# Reading a minibinder's interface with RsmD

The target was the bacterial 16S rRNA (guanine(966)-N(2))-methyltransferase RsmD.

Target sequence: MIRISGGIAKGRKIKALDTMSTRPTLSRVKTSLFDMLYDRIQDAVILDLYSGTGNIGIEALSRGAKRVVFVENNVIQARLIKENLTIVNFLEHAEIITLNVFEAIQRLDKKRTFDIIYLAPPFLKGLVCPTIEAISKSSLLSTCGLVGVEHHKKEDVLPLVKGFSATDTLALTKQRRYGDIVISFYENKCN

Starting minibinder: YEDEWTRIFMRYRGKLKAAKSKEEAEKIFEEYKKEIKEKGFEDNEDAKSNMFALKFMVNRFVDR

Backbone model:
């Protein structure tokens, strides 16, 4: 069970799976993430990649996000996202895409934009940089949008990730480390 | 990387980043699929996910 730590559903519990191929975000890391996102969450349209059971996206909805699109390839996890959204009464503010992240990015590209894109790929599978690059080579991130990345300290990230042009570049603007776990933020240029 | 399919993925991603044309990138992707099949990884969920990442790179490839 995972507890919602803030917002209108604070204290509510949602279901999680604890498997070898799935890891829930640590409570300390989630609290710090949302402290850093504080002024970005209200009314934001958010893409939650590798969303698992919806922990991060549901927390964002509780804290005032307008809408969350959850991408989770695992059918069991995706069903649990729907169940968790129902438990906390956020289903009408959500979309669930049961596809591989790269397929989902391609499907959403040129059709949707997001104020925040969050990704928590499975650790040490080589997926961090390819996912950030796919985002930079898409139109998914709004002007002044933010990309948040949860990754293992052994999975390096690049200070700049170029898209199709120099103006599509995502720049690493912030990192926080929590033991072996790192939260990194990328931003596109604003103005 | 501990997993063999992850090491194969990263090697082919490196080859794609070095490629100069979409034709070359497509050839590299076909080689990746062949190696995954020969190694018996074609039903592995991580290897299938990695294939989508490489296919995305090929689909978006710009000659250089």
């Amino acid at each position: 069970m995972i507890r919602i730590s803030g917002g209108i559903a604070k204290g509510r519990k949602i279901k999680a799976l604890d498997t070898m191929s799935t890891r829930p975000t640590l409570s300390r890391v989630k609290t710090s993430l949302f402290d850093m996102l504080y002024d970005r969450i209200q009314d934001a349209v958010i893409l939650d990649l590798y969303s698992g059971t919806g922990n991060i996206g549901i927390e964002a909805l509780s804290r005032g996000a307008k809408r969350v699109v959850f991408v989770e390839n695992n059918v069991i996890q995706a069903r649990l996202i729907k169940e968790n959204l129902t438990i906390v009464n956020f289903l009408e503010h959500a979309e669930i895409i049961t596809l591989n992240v790269f397929e989902a990015i391609q499907r959403l590209d040129k059709k949707r934009t997001f104020d925040i894109i969050y990704l928590a790929p499975p650790f040490l599978k080589g997926l961090v940089c390819p996912t950030i690059e796919a985002i930079s080579k898409s139109s998914l991130l709004s002007t002044c949008g933010l990309v948040g990345v949860e990754h293992h300290k052994k999975e390096d990230v690049l200070p700049l990730v170029k898209g199709f042009s120099a103006t599509d570049t995502l720049a690493l603007t912030k990192q926080r480390r929590y033991g072996d776990i790192v939260i990194s933020f990328y931003e596109n240029k604003c103005n | 990387y501990e997993d063999e399919w992850t090491r194969i993925f990263m090697r082919y991603r490196g080859k794609l980043k070095a490629a100069k044309s979409k034709e070359e990138a497509e050839k590299i992707f076909e080689e990746y699929k062949k190696e995954i099949k020969e190694k018996g990884f074609e039903d592995n969920e991580d290897a299938k996910s990695n294939m989508f990442a490489l296919k995305f790179m090929v689909n978006r490839f710009v000659d250089r």

All structures and binding outcomes described here were predicted computationally, not measured.

## Helix 3 and its neighbours

The first variant combined R13D, S49E, F56L and R60G. The binder's R13, on helix 1, had paired with target E133. On helix 3, S49 had hydrogen-bonded to target N100, F56 had rested against target F102, I105, Q106 and A134, and R60 had engaged target D109, K137 and F164. The modelled interaction became much weaker, with no reliable placement. Losing two salt bridges while shrinking a hydrophobic contact probably contributed.

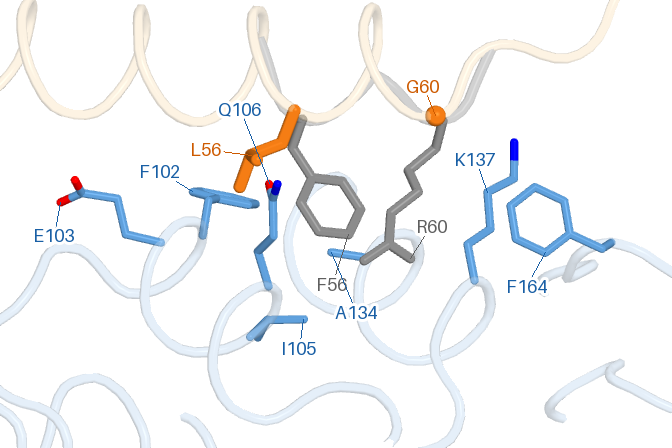
F56L and R60G overlaid on the earlier pose, with old side chains gray, new ones orange and target residues, including F102 and F164, blue. Only one of the repeated predictions is pictured each time, with dashes for its possible hydrogen bonds; the text counts only contacts that most of the models share.

Next came S49L and N50Q, replacing the serine bonded to target N100 and an asparagine that grazed target K125 and L127. This pair greatly strengthened the modelled interaction and became the running best. L49 lay against target Y50, P122 and L127, while Q50 touched L127 and hydrogen-bonded to the K125 backbone. Added nonpolar contact and glutamine's longer reach may both have helped.

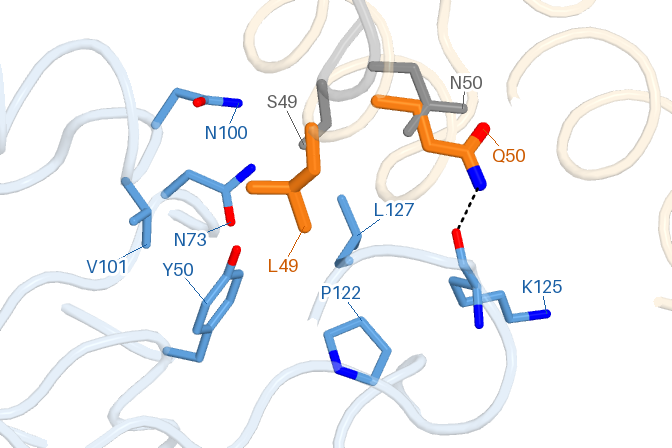
S49L and N50Q beside target Y50, P122, K125 and L127.

E45A and R60K replaced a glutamate brushing target N73 and N74 and the arginine holding target D109 and the K137 backbone. Predicted binding hardly moved, and neither was kept. A45 made no lasting contact, while K60 retained the salt bridge and touched target F164, suggesting that either positive side chain could serve.

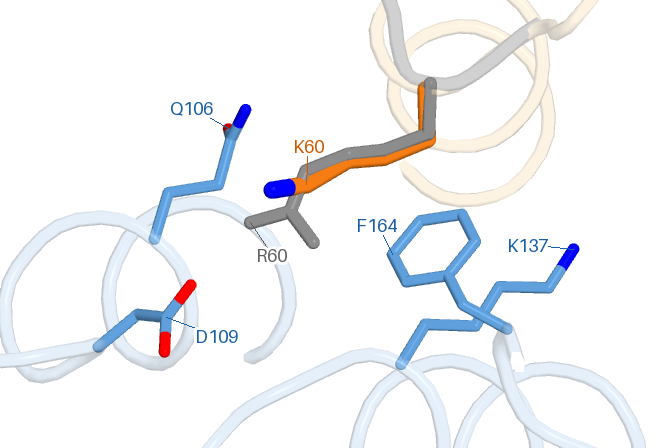
R60K near target D109, K137 and F164.

L49K alone replaced the leucine against target Y50, P122 and L127. The modelled interaction was essentially unchanged, so leucine stayed. Lysine met the same residues, presumably using its hydrocarbon stem.

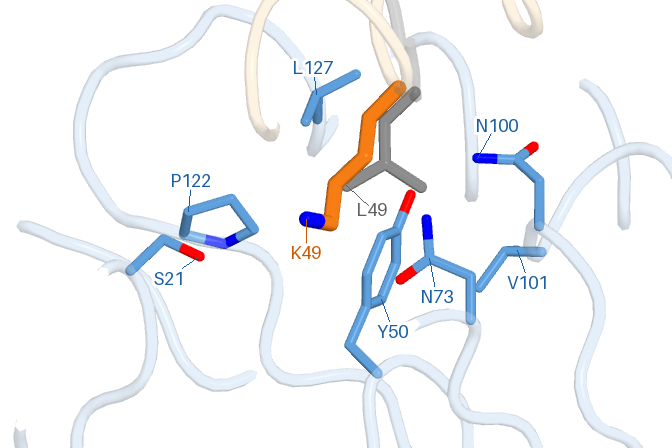
L49K among target Y50, P122 and L127.

F9V, E45Y, D46N and F52L came together. On helix 1, F9 had touched target G126. On helix 3, E45 had skimmed target N73 and N74, D46 had touched target P122 and paired with K125, and F52 had covered target N100, F102 and E103. A far weaker modelled interaction followed, without a dependable pose. Neutralizing D46 was one plausible cause among several.

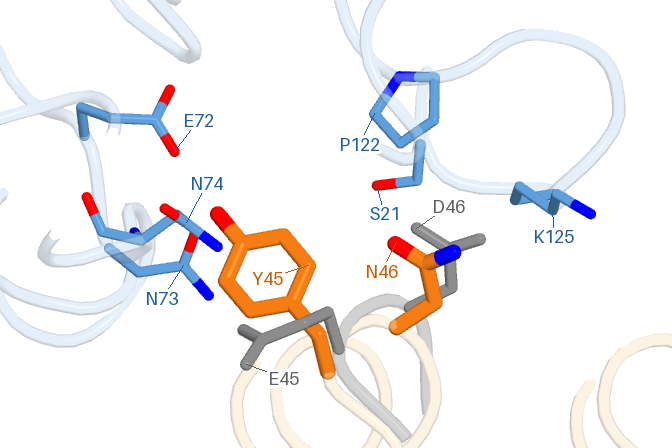
E45Y and D46N overlaid on the earlier pose, near target N73, N74 and K125.

Another variant carried Y1H, L49Y, Q50R and F52S. Y1, in the binder's N-terminal loop, had touched target L124 and G126; the others had met target Y50, K125 and F102, respectively, among other residues. The modelled interaction weakened sharply. H1 lost steady contact, although Y49 hydrogen-bonded to the target's V101 backbone, R50 kept the K125 backbone bond, and S52 bonded to target N100 and E103. The new hydrogen bonds apparently could not offset lost packing around target L124 to L127.

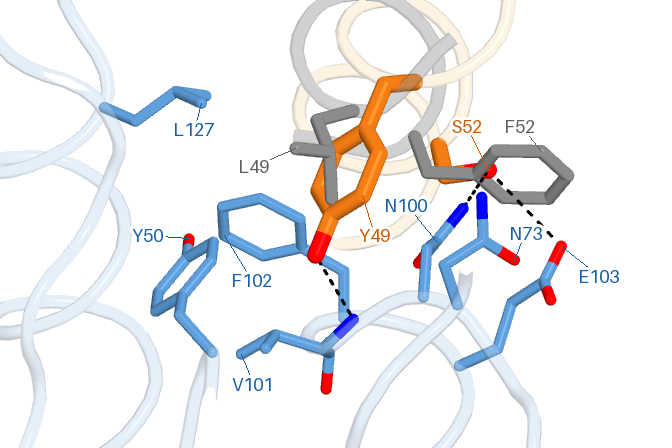
L49Y and F52S with target Y50, N100, V101 and E103.

R13K and L49R altered the arginine against target P130 and E133 and the leucine beside target Y50. The modelled interaction got weaker. K13 lost the salt bridge and only skimmed P130, while R49 kept leucine's partners. Either the lost contact or a bulky charged group at binder position 49 could have been responsible.

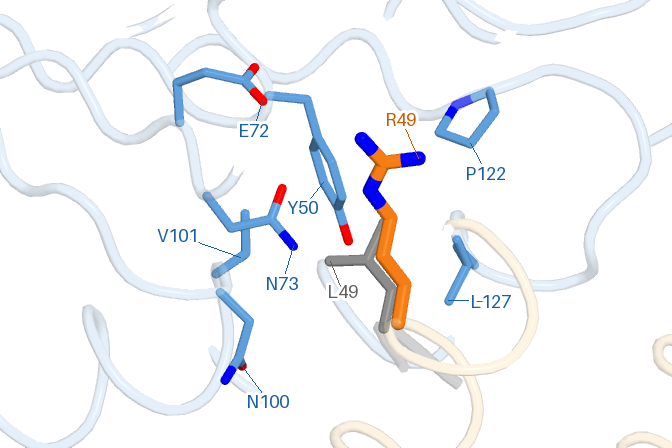
L49R beside target Y50, P122 and L127.

F52I and F56E replaced both phenylalanines lying against target F102. Predicted binding fell steeply, and the binder's placement became uncertain. A carboxylate probably suited the nonpolar patch of target F102, I105 and A134 poorly, though its effect was not isolated.

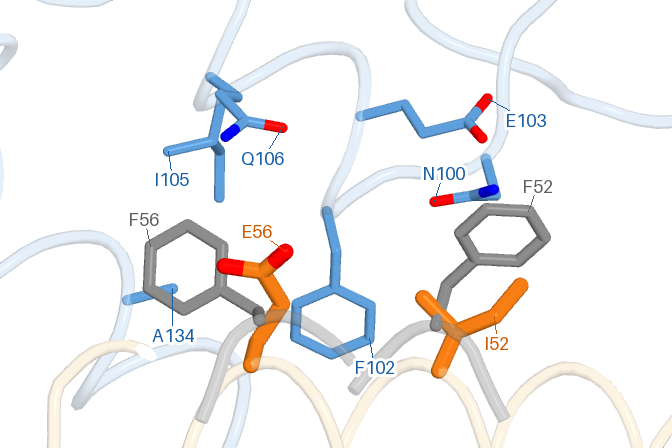
F52I and F56E near target F102, I105 and A134.

## Helix 1 and the surface from target L124 to E133

R13I and F52Y changed the partner of target E133 and the ring over target N100, F102 and E103. The modelled interaction held level, and the running best stood. Y52 preserved the ring's contacts, whereas I13 merely brushed target P130, so the salt bridge seemed dispensable here.

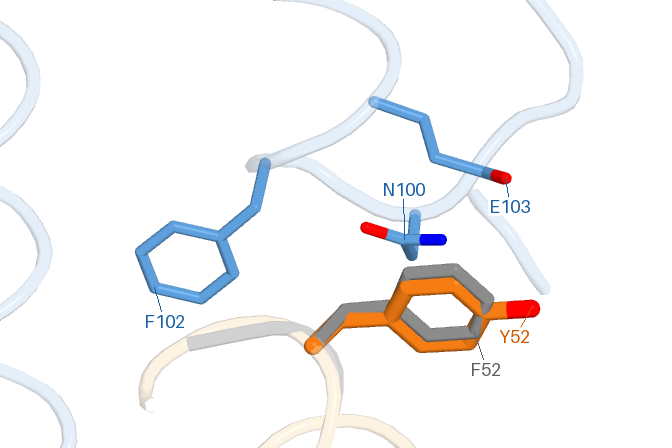
F52Y with target N100, F102 and E103.

R13Y alone replaced that same arginine against target P130 and E133. The modelled interaction grew stronger, making this the running best. Y13 rested on P130 and hydrogen-bonded to E133, and the binder's K17 regained a salt bridge to E133. Some helix 3 contacts with target P122 and L127 lapsed, but a ring with a polar tip plausibly suited the neighbouring proline and glutamate.

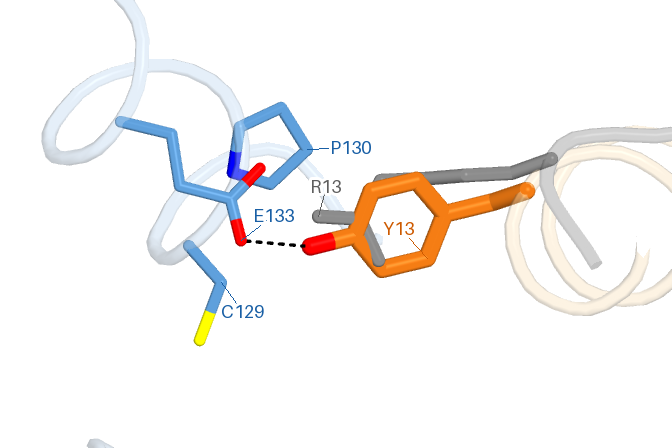
R13Y beside target C129, P130 and E133.

Y1R and Q50L replaced the tyrosine on target L124 and the glutamine bonded to the target's K125 backbone. The result was a much weaker modelled interaction with no trustworthy pose. Leucine's side chain cannot make that hydrogen bond, and arginine may have been unwelcome near the target's lysine.

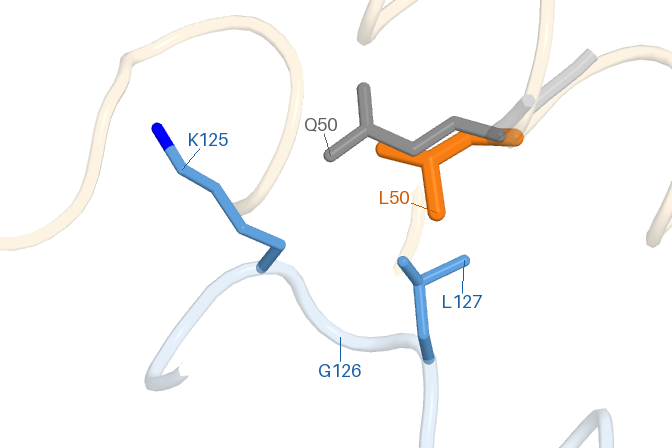
Q50L near target K125, G126 and L127.

T6R, K17R, F52Y and R60L followed. On helix 1, T6 had touched target K125 and K17 had paired with target E133; F52 and R60 had engaged target F102 and D109. The modelled interaction was far weaker, and no placement was convincing. Charge repulsion at K125 and loss of the D109 salt bridge were likely contributors.

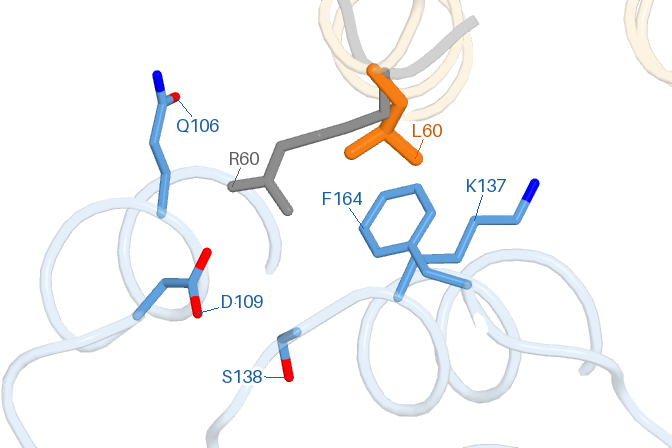
R60L near target D109, K137 and F164.

## Around target F102

F52V and F56H changed both rings against target F102, the second of which also reached target I105 and A134. Predicted binding stayed about the same, and neither substitution was carried forward. Both new residues touched only F102. Fresh contacts, from Y13 to target C129 and R60 to target K137, may have compensated.

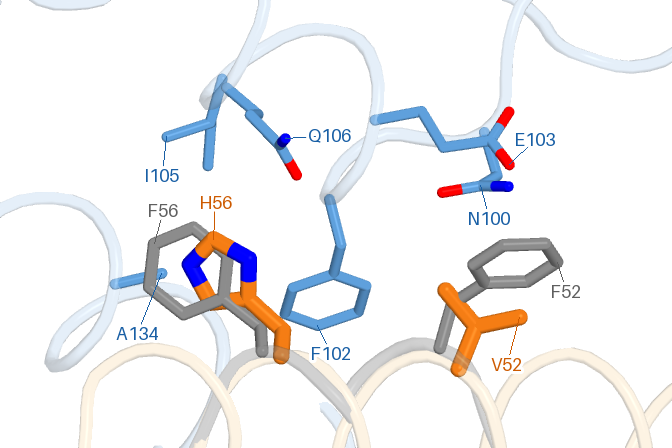
F52V and F56H around target F102, I105 and A134.

Y1F, E45S, Q50R and F56M altered residues that had met target L124, N73 (faintly), the K125 backbone and the F102 patch, respectively. The modelled interaction weakened greatly. F1 shifted to target K154, but S45, R50 and M56 largely preserved the earlier contacts. Despite some lost packing elsewhere, the contacts did not explain so large a drop.

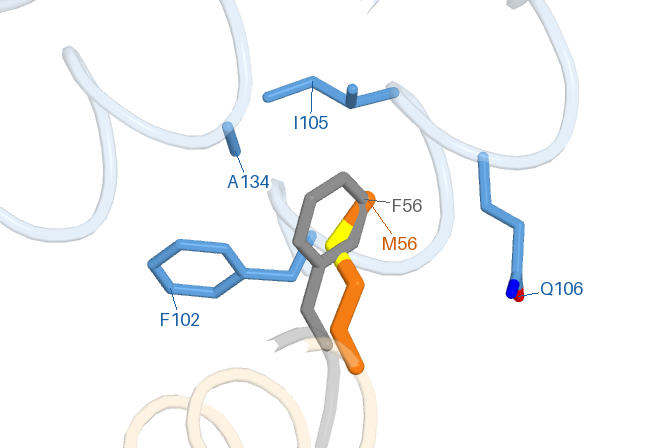
F56M against target F102, I105, Q106 and A134.

T6R and F52P replaced the threonine against target K125 and the ring over target N100, F102 and E103. Predicted binding dropped heavily, leaving no credible pose. Proline may have distorted helix 3, and arginine may have repelled K125.

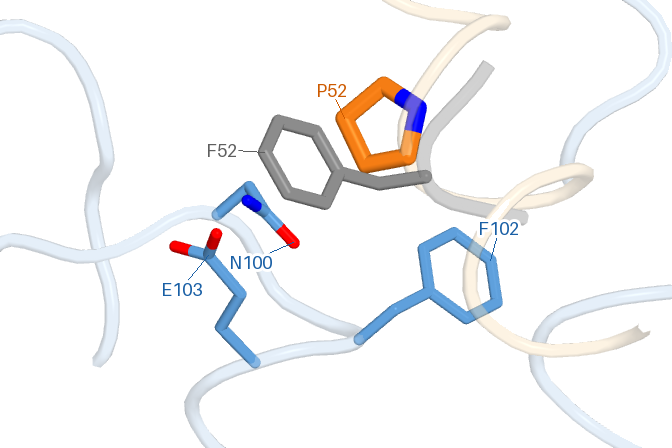
F52P near target N100, F102 and E103.

F56W alone enlarged the ring against target F102, I105 and A134. This weakened the modelled interaction. W56 kept F102 and A134 but traded I105 for target K137, and the binder's Y13 lost its hydrogen bond to target E133. The indole was probably too large to sit as phenylalanine had.

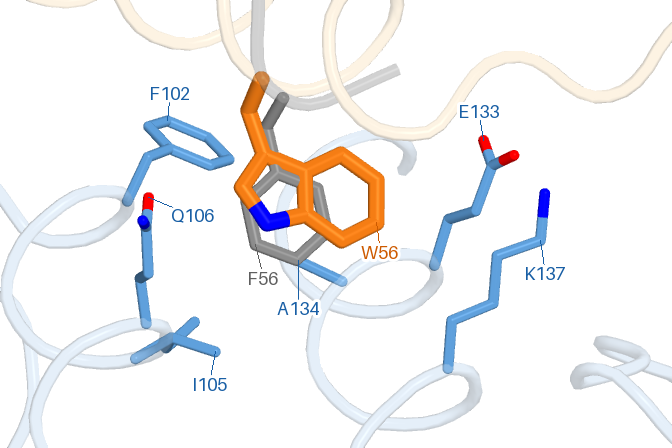
F56W among target F102, I105, A134 and K137.

Y1S, E2Y, F52A and R60K were combined. Y1 had touched target L124, its loop neighbour E2 had lacked a steady partner, F52 had covered target N100, F102 and E103, and R60 had held target D109, K137 and F164. The modelled interaction got stronger, and all four were kept. Y2 took over L124 as S1 let go, A52 still touched F102, and K60 retained D109 and F164. The relocated tyrosine may have fitted better, but no substitution could be credited alone.

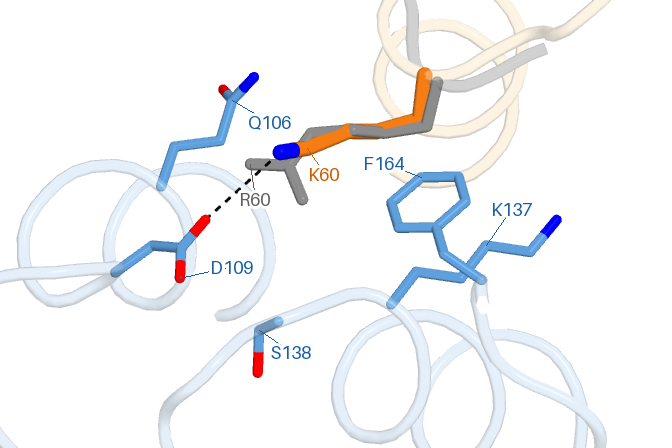
R60K beside target D109, K137 and F164.

## The whole interface

That variant was the best overall, with a confidently predicted interface and a far stronger modelled interaction than the start. It carried Y1S, E2Y, R13Y, S49L, N50Q, F52A and R60K.

Final minibinder: SYDEWTRIFMRYYGKLKAAKSKEEAEKIFEEYKKEIKEKGFEDNEDAKLQMAALKFMVNKFVDR

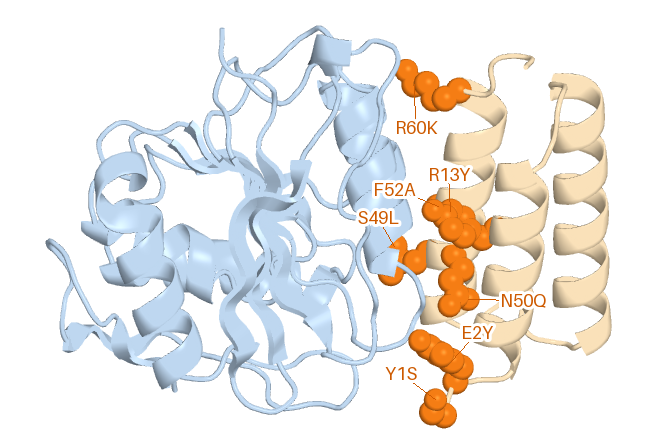
The final complex, with the target pale blue, the binder pale orange and side chains changed from the start as orange spheres.

On binder helix 3, the predictions favor an aliphatic stretch at position 49 against target Y50 and L127, together with glutamine at 50 to reach the target's K125 backbone. They favor phenylalanine over tryptophan at 56, facing target F102, I105 and A134, although histidine was tolerated alongside F52V. Position 52 needed no large ring, and either lysine or arginine at 60 served target D109.

On helix 1 and the preceding loop, they favor tyrosine at 13 against target P130 and E133. The best design also kept a tyrosine on target L124, K17 opposite target E133, and D3 and D46 around target K125.

The predictions argue against adding positive charge near target K125, placing an acid at binder position 56, removing the charge at 60, or putting proline within helix 3. Each of these warnings is an inference from variants with several substitutions.